Side-chain changes in a nanobody against a Polaribacter RelE/ParE family toxin

The target was a Polaribacter toxin of the RelE/ParE family, part of a type II toxin-antitoxin system. The site was a largely hydrophobic patch of strands and loops, bordered by charged residues and the C-terminal tail. The binder was a 124-residue nanobody, and numbering is sequential along each chain, without an antibody numbering scheme.

Target sequence: MVTSISIVWSDKAKADLRYIHDRILDRTKSRNNAKNVKLDILHASKNIEFVEQYQVDEFLGKPFRRIIVRHFKLIYFVESKSSIIILEVFDSYRNPIEIRR

Starting nanobody: QVQLQESGGGLVQAGGSLRLSCAASEHDGSILFLGWFRQAPGKEREFVAAIHLREPKTYYADSVKGRFTISRDNAKRTQYLQMSSLKPEDTAVYYCAAILRRKHANKYVVLFYWGQGTQVTVSS

Predicted complex (target, then binder):
Amino acid sequence: MVTSISIVWSDKAKADLRYIHDRILDRTKSRNNAKNVKLDILHASKNIEFVEQYQVDEFLGKPFRRIIVRHFKLIYFVESKSSIIILEVFDSYRNPIEIRR
Amino acid sequence: QVQLQESGGGLVQAGGSLRLSCAASEHDGSILFLGWFRQAPGKEREFVAAIHLREPKTYYADSVKGRFTISRDNAKRTQYLQMSSLKPEDTAVYYCAAILRRKHANKYVVLFYWGQGTQVTVSS
Repeated sequence: MVTSISIVWSDKAKADLRYIHDRILDRTKSRNNAKNVKLDILHASKNIEFVEQYQVDEFLGKPFRRIIVRHFKLIYFVESKSSIIILEVFDSYRNPIEIRR
Repeated sequence: QVQLQESGGGLVQAGGSLRLSCAASEHDGSILFLGWFRQAPGKEREFVAAIHLREPKTYYADSVKGRFTISRDNAKRTQYLQMSSLKPEDTAVYYCAAILRRKHANKYVVLFYWGQGTQVTVSS
């Protein structure tokens, strides 16, 4: 039996996604572009079928892993074999200082 | 709102040892992760050591394996980083970190906390 994994977004990651959406809208003046970027990030998180599906983050180490979507990085924490927590989402063209503050 | 307070940093000669402590304030959540990170001048903050409380398992950066040991005293809400065979390249501000899961209004909230940092300077 295939068991779905639990995917929880932290308050920080939710705020990050909103910030990314708003920034893209402000820079491009395109509601469609901002929406599509947000949706791509959300869809990538839902496509996780195994908790160790993506690479370990090279700066944070285990148990942190990363997903690259366009030029954005999603950092997730592997809580168990059936549960992950999305901790932060940020623009990889900018430094990841928010998770290390 | 959890506060993390590091202590135990200082100046030490190469080859020496230090023990860092990180005390957490009282909280009503479940701790998922306890860790240490460090940041040298002009560099990104980097992982040092951690305890994953759900596996459970400890993790170490390759650069500190065999030299550093992370441990925990649950009764005191304190974690420790024992550092041995210190090298000048270990010089950095060391930060403790924690991930907590708390129940809030029938939903779980996940929070990442950082301490203020403690300076470790290793002289040659």

Every structure and binding outcome here was predicted by computer, and none was measured. Each variant was built from the best design up to that point, called the parent, and compared with it.

In the starting model, the nanobody's Phe33, Ile99 and Phe112 gathered around the target's Phe64, Phe77 and Leu87. Its Arg54 and Arg101 formed salt bridges with the target's Glu79, while framework residues Glu44, Arg45 and Trp114 met the target's tail.

The first variant, Val110Leu in CDR3, was expected to hurt badly. The valine had rested against the target's Ile85, and with leucine the complex could not be modelled reliably. Leucine is equally nonpolar, but it is longer and branches farther from the backbone, so shape may have mattered more here than hydrophobicity.

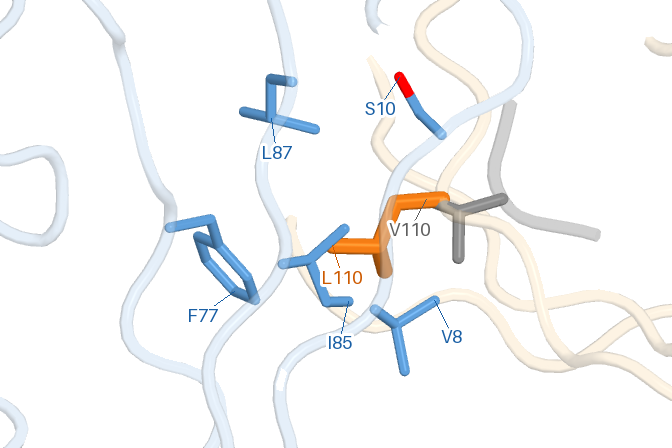
Val110Leu overlaid on the parent's pose near target Val8, Ser10, Phe77, Ile85 and Leu87, with the old side chain gray, the new one orange and target residues blue. Each close-up shows one of several predicted models, with close polar atoms joined by dashes; the text counts only contacts that most of the models share.

Leu32Tyr, in CDR1, was expected to hurt. Leucine had lain against the target's Phe77 and Glu79, whereas the tyrosine variant found no dependable binding position. A rigid ring may have been too bulky for this spot, though no clash could be confirmed.

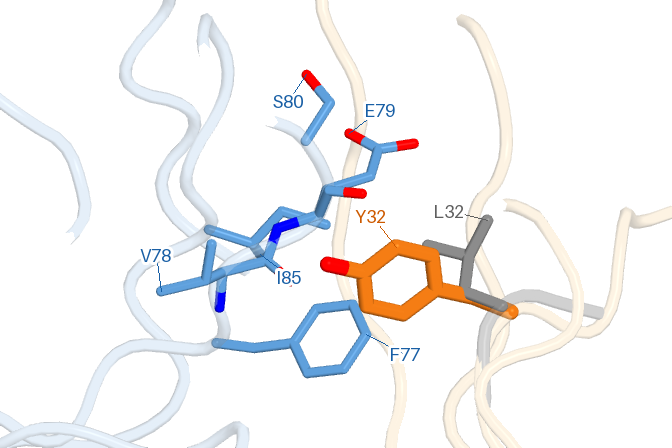
Leu32Tyr overlaid on the parent's pose beside target Phe77, Glu79 and Ile85.

In CDR2, His52Val was expected to help. Histidine had touched the target's Pro63, Phe77 and Glu79 and made a hydrogen bond to the backbone of Val78. Valine gave up that bond but kept the other contacts. Nearby, the nanobody's Arg54 and Glu55 reached the target's Ser80, and Glu55 gained a hydrogen bond to the backbone of target Lys81. A compact nonpolar side chain probably suited the proline and phenylalanine and let the loop settle closer. This variant became the parent.

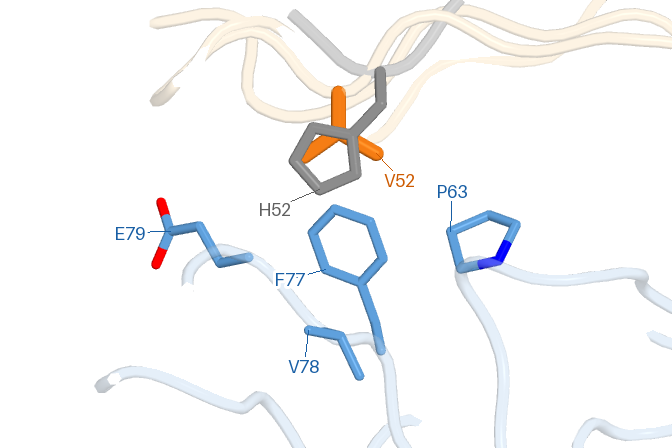
His52Val with target Pro63, Phe77, Val78 and Glu79.

Together, Ala50Met in CDR2 and Val110His in CDR3 were expected to hurt. The alanine had made no consistent contact, while methionine reached the target's Phe64. At 110, histidine left the target's Ile85 for Leu60 and Phe90 and formed a hydrogen bond with Glu88. These contacts belonged to a different binding orientation, so they were not simply additions to the old interface. Neither substitution could be blamed individually.

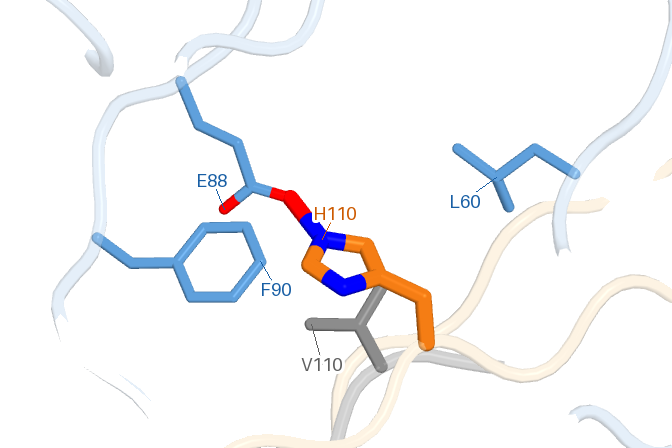
Val110His near target Leu60, Glu88 and Phe90, with the parent overlaid on the variant's pose.

Adding a hydroxyl in CDR3 through Phe112Tyr was expected to hurt. In this parent the phenylalanine sat against the target's Ile99, and tyrosine kept that contact while also reaching target Lys12. The contacts did not explain the decline. One possibility is that the hydroxyl lost access to water without gaining a hydrogen bond in return.

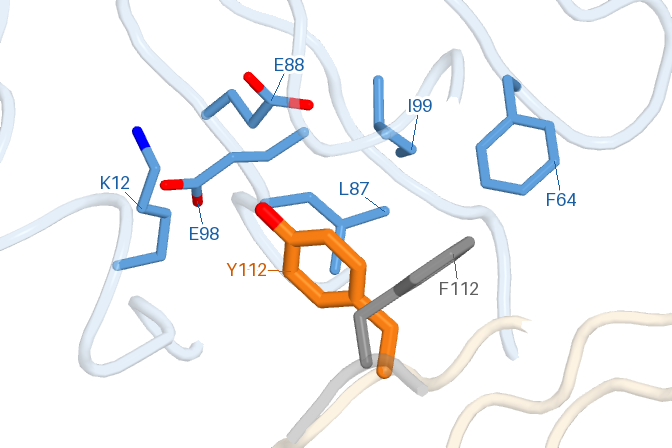
Phe112Tyr among target Lys12, Phe64, Leu87, Glu98 and Ile99.

Tyr59Ala, in CDR2, was expected to hurt severely. The tyrosine had leaned on the target's Lys62 and Pro63, and without it no trustworthy complex emerged. Aromatic rings stack well against proline and the hydrocarbon stem of lysine, and alanine's methyl group presumably could not replace that surface.

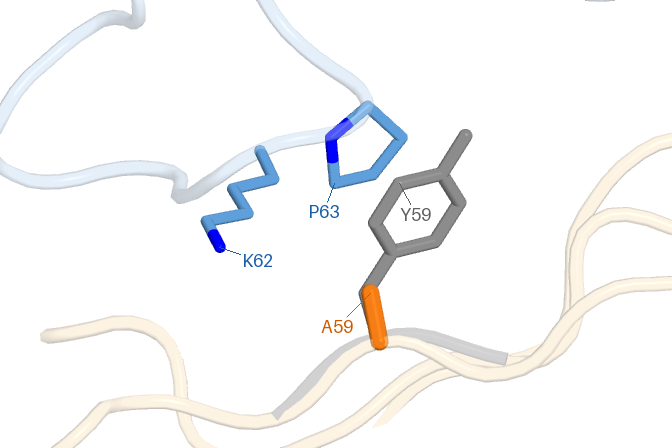
Tyr59Ala overlaid on the parent's pose beside target Lys62 and Pro63.

Back in CDR1, Leu32Phe was expected to hurt a great deal. Leucine now only grazed the target's Phe77, Glu79 and Ile85, yet replacing it with phenylalanine left the binding position unresolved. Since tyrosine had also fared poorly, the ring looked a likelier problem than the hydroxyl. A lightly engaged residue does not necessarily have room to grow.

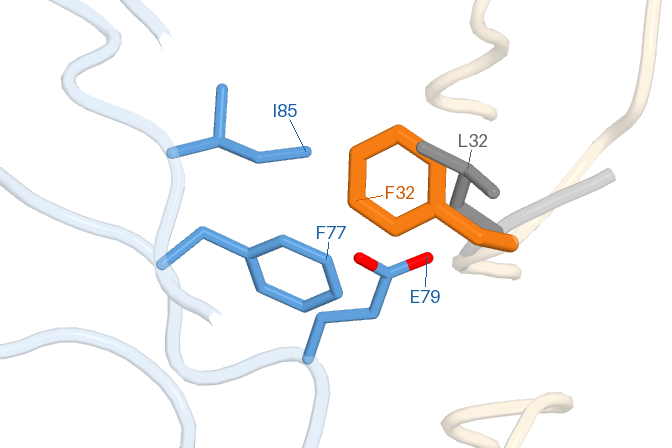
Leu32Phe overlaid on the parent's pose near target Phe77, Glu79 and Ile85.

The CDR2 substitution Arg54Asn was expected to hurt. Arginine had touched the target's Glu79 and Ser80 and formed a salt bridge with the glutamate. The shorter, neutral asparagine still touched Glu79 but lost the rest. Hydrogen bonds from nanobody Phe47 and Glu55 to the backbone of target Phe59 and Lys81, respectively, also disappeared. Arginine's charge and reach probably helped hold CDR2 at this acidic edge.

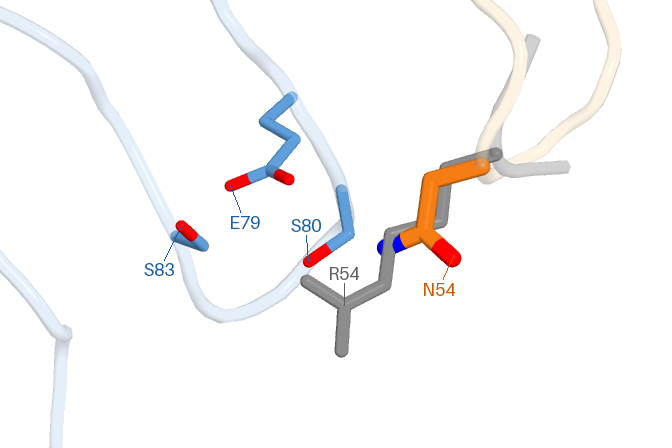
Arg54Asn with target Glu79, Ser80 and Ser83.

One variant combined Phe33Ile in CDR1 with Arg54Ile in CDR2, and it was expected to hurt heavily. Phe33 had covered the target's Pro63, Phe64 and Phe77, and Arg54 had paired with target Glu79. The variant could not be placed with any certainty. Isoleucine cannot form a salt bridge, which fitted the asparagine result, but the share of each substitution remained unknown.

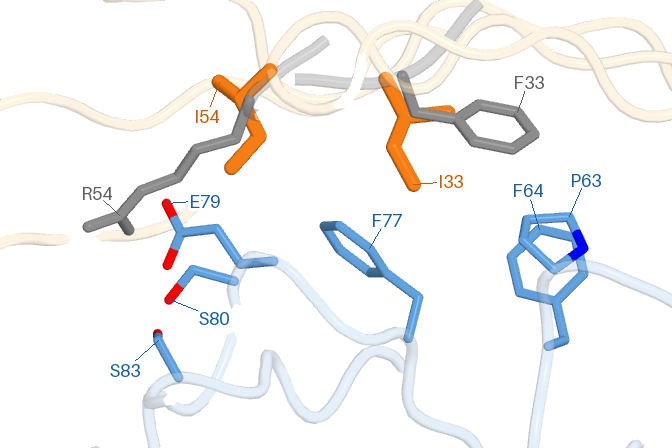
Phe33Ile and Arg54Ile with target Pro63, Phe64, Phe77, Glu79 and Ser80.

Phe33Ser, paired with Glu55Asp in CDR2, was expected to hurt. Serine kept the contact with the target's Phe77 but not those with Pro63 and Phe64. Aspartate, one carbon shorter than glutamate, lost both the contact with target Ser80 and the hydrogen bond to the Lys81 backbone.

Elsewhere, the nanobody's Leu32 met target Ile85, its Phe47 exchanged the bond to target Phe59 for contact with Phe64, and its Val110 gained a backbone hydrogen bond with target Asp11. A polar serine beside a hydrophobic patch and a shortened acid were both plausible costs, and this variant could not separate them.

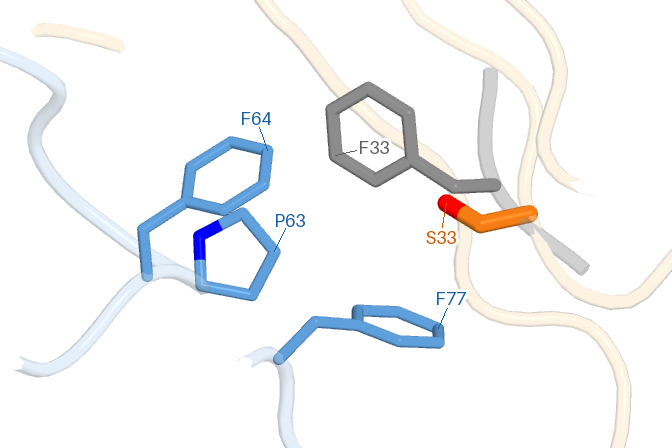
Phe33Ser with target Pro63, Phe64 and Phe77.

Leu32Gln was expected to hurt. Glutamine sat more firmly against the target's Phe77 and Glu79 than leucine had, but it made no hydrogen bond, and the nanobody's Arg54 lost touch with target Ser80. The longer polar side chain may have disturbed the neighboring loop without finding a partner for its amide.

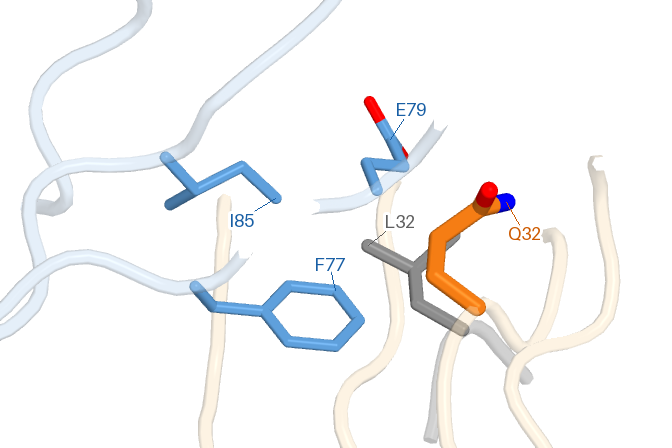
Leu32Gln beside target Phe77, Glu79 and Ile85.

On its own, Phe33Leu was expected to help. Leucine kept the contact with the target's Phe77 and released Pro63 and Phe64. The nanobody's Leu32 gained contact with target Ile85, its Phe37 moved from target Leu60 to Ile99, and its Glu44 settled against target Arg100. Its Phe47 let go of target Phe59 and Leu60.

A smaller but still nonpolar residue may have allowed the framework to shift toward the target's tail. Serine had given up the same two contacts, so their loss alone was unlikely to explain that earlier result. This variant became the parent, now carrying His52Val and Phe33Leu.

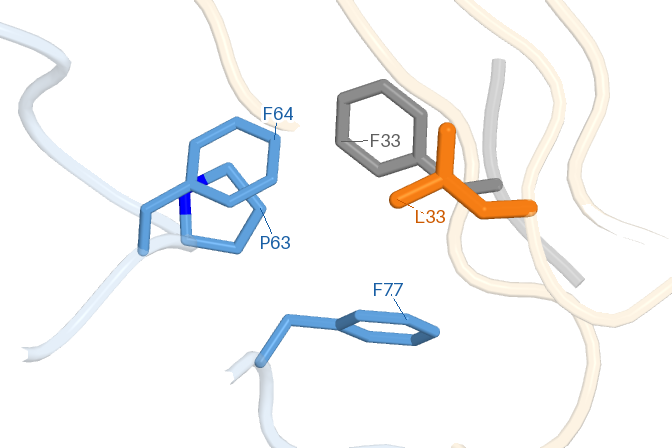
Phe33Leu with target Pro63, Phe64 and Phe77.

In CDR2, Tyr59Val was expected to hurt sharply. The tyrosine still lay across the target's Lys62 and Pro63, and the valine variant yielded no reliable arrangement. A small hydrophobic group apparently could not stand in for the broad, flat ring.

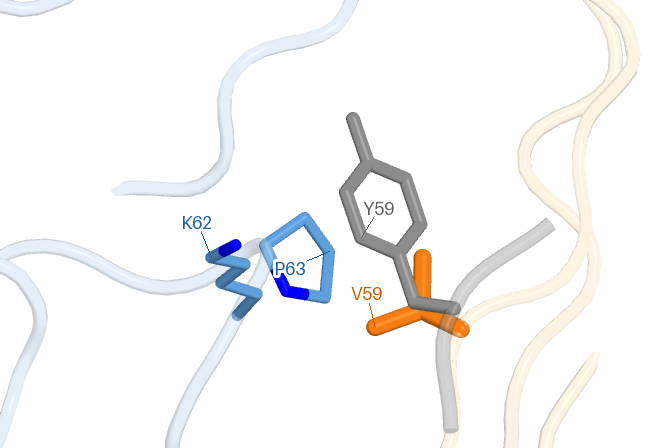
Tyr59Val beside target Lys62 and Pro63.

Tyr59Arg was expected to hurt badly as well. Again the complex became uncertain once the ring over the target's Lys62 and Pro63 was gone. Arginine offers length, but it is flexible and would bring a positive charge near the lysine. All the replacements tried here pointed to a need for tyrosine's shape, although no other aromatic residue was tested.

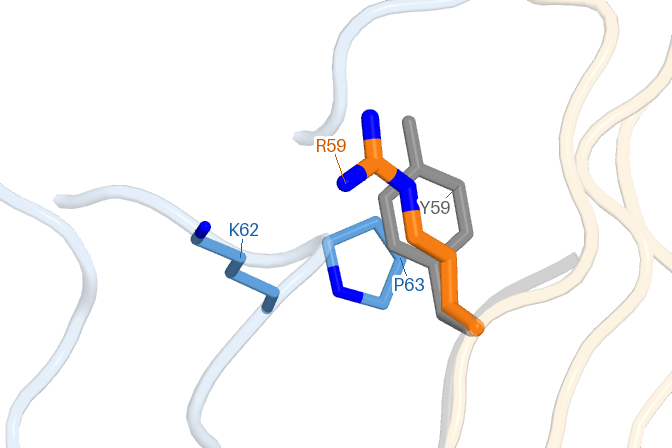
Tyr59Arg overlaid on the parent's pose beside target Lys62 and Pro63.

The adjacent CDR3 substitutions Leu111Asn and Phe112Leu were expected to help. Leu111 had merely touched the target's Asp11, whereas asparagine kept that contact and added a hydrogen bond. At 112, phenylalanine had touched the target's Leu87 and Ile99, and leucine retained only Ile99. An amide is a more natural partner for aspartate than a hydrocarbon is, and the smaller residue at 112 may have eased the fit, but the gain could be credited only to the pair. Both were carried into the new parent.

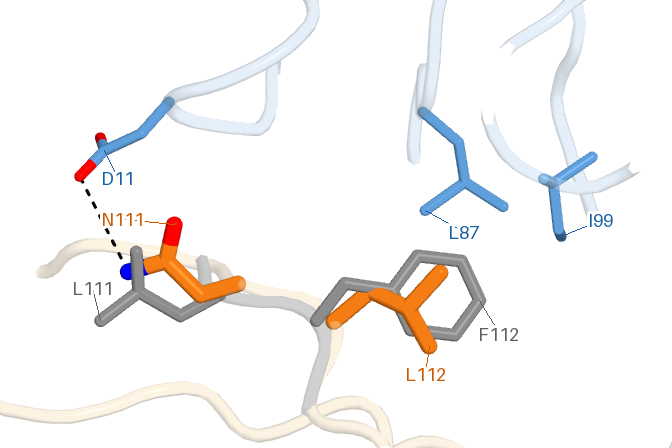
Leu111Asn and Phe112Leu with target Asp11, Leu87 and Ile99.

Leu32Ser was expected to make little difference. Leucine had been touching the target's Ile85, while serine instead contacted Glu79 and formed a hydrogen bond with it. The nanobody's Val110 picked up target Ile85, and its Val109 lost target Asp11. These exchanges seemingly balanced out, suggesting that position 32 could accept a small polar residue. The parent kept its leucine.

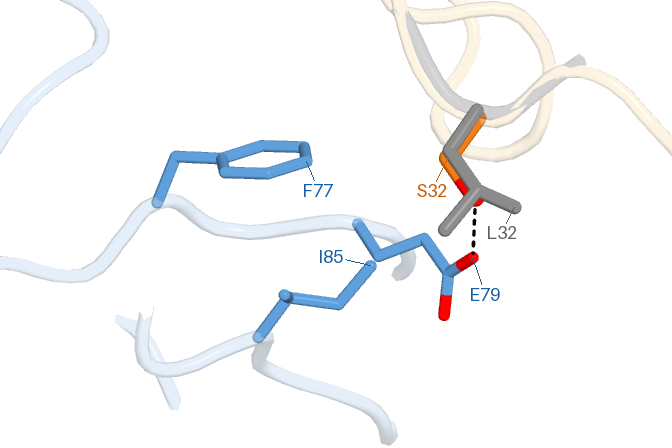
Leu32Ser beside target Phe77, Glu79 and Ile85.

Val52Arg in CDR2 with Val110Leu in CDR3 was expected to hurt greatly. Arginine kept valine's contacts with the target's Phe77 and Glu79 but lost Pro63, and it formed no salt bridge with the glutamate. Leu110 preserved the contact with target Ser10 and the backbone bond with Asp11, and added Ile85.

The nanobody's Leu32 gained target Glu79, and its Arg54 and Glu55 gained target Ser80. At the tail, however, its Glu44 lost target Pro96, and its Arg45 lost hydrogen bonds to target Ile99 and Arg100. The larger side chains may have tilted the framework away. Val110Leu had been harmful alone in the starting design, so the arginine's own effect was unclear.

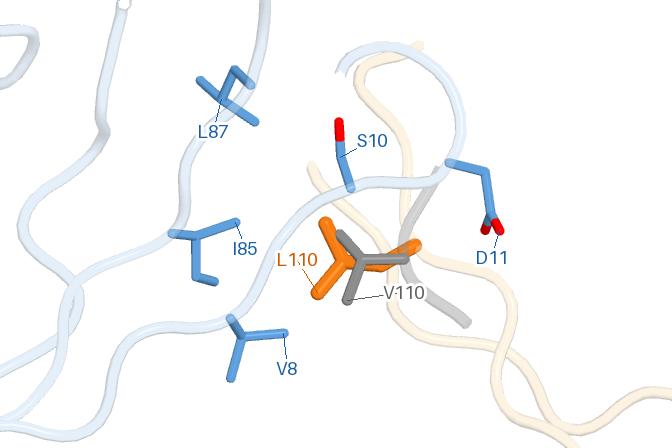
Val110Leu with target Val8, Ser10, Asp11, Ile85 and Leu87.

The best design overall carried Phe33Leu, His52Val, Leu111Asn and Phe112Leu. It was expected to bind much better than the starting nanobody, and its interface was modelled with confidence.

Final nanobody: QVQLQESGGGLVQAGGSLRLSCAASEHDGSILLLGWFRQAPGKEREFVAAIVLREPKTYYADSVKGRFTISRDNAKRTQYLQMSSLKPEDTAVYYCAAILRRKHANKYVVNLYWGQGTQVTVSS

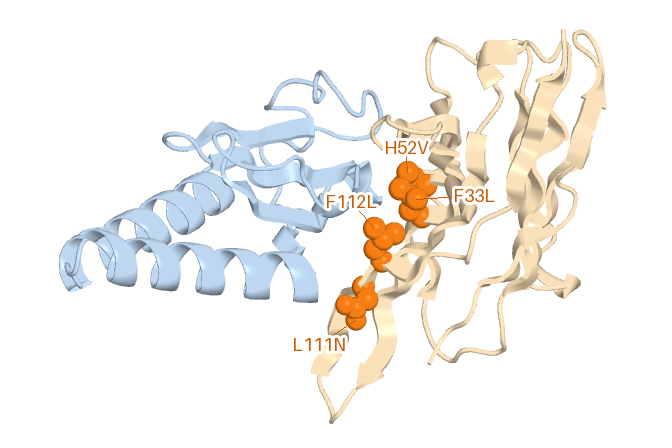
The whole final complex, with the target pale blue, the nanobody pale orange and the side chains that differ from the start shown as orange spheres.

For this target, the predictions favored modestly sized nonpolar side chains around its Phe77, supplied by the nanobody's Leu33 and Val52 alongside the unchanged Ile99. At the edges they favored a tyrosine at nanobody position 59 over target Lys62 and Pro63, and an arginine at 54 to pair with target Glu79, which nanobody Arg101 also engaged. In CDR3 they favored keeping Val110, whose backbone bonded to target Asp11, followed by Asn111 and Leu112 as a pair, facing target Asp11 and Ile99.

The framework also carried part of the modelled interface, although it was never varied. Its Phe37, Phe47 and Trp114 covered hydrophobic surface at the target's Pro63, Phe64 and Ile99, while its Glu44 and Arg45 held the tail around target Arg100.

The predictions argued against aromatic rings or glutamine at nanobody position 32, larger residues at 110, tyrosine at 112, and removing either the charge at 54 or the ring at 59. They generally favored a compact fit over added bulk, even when a larger side chain touched more of the target.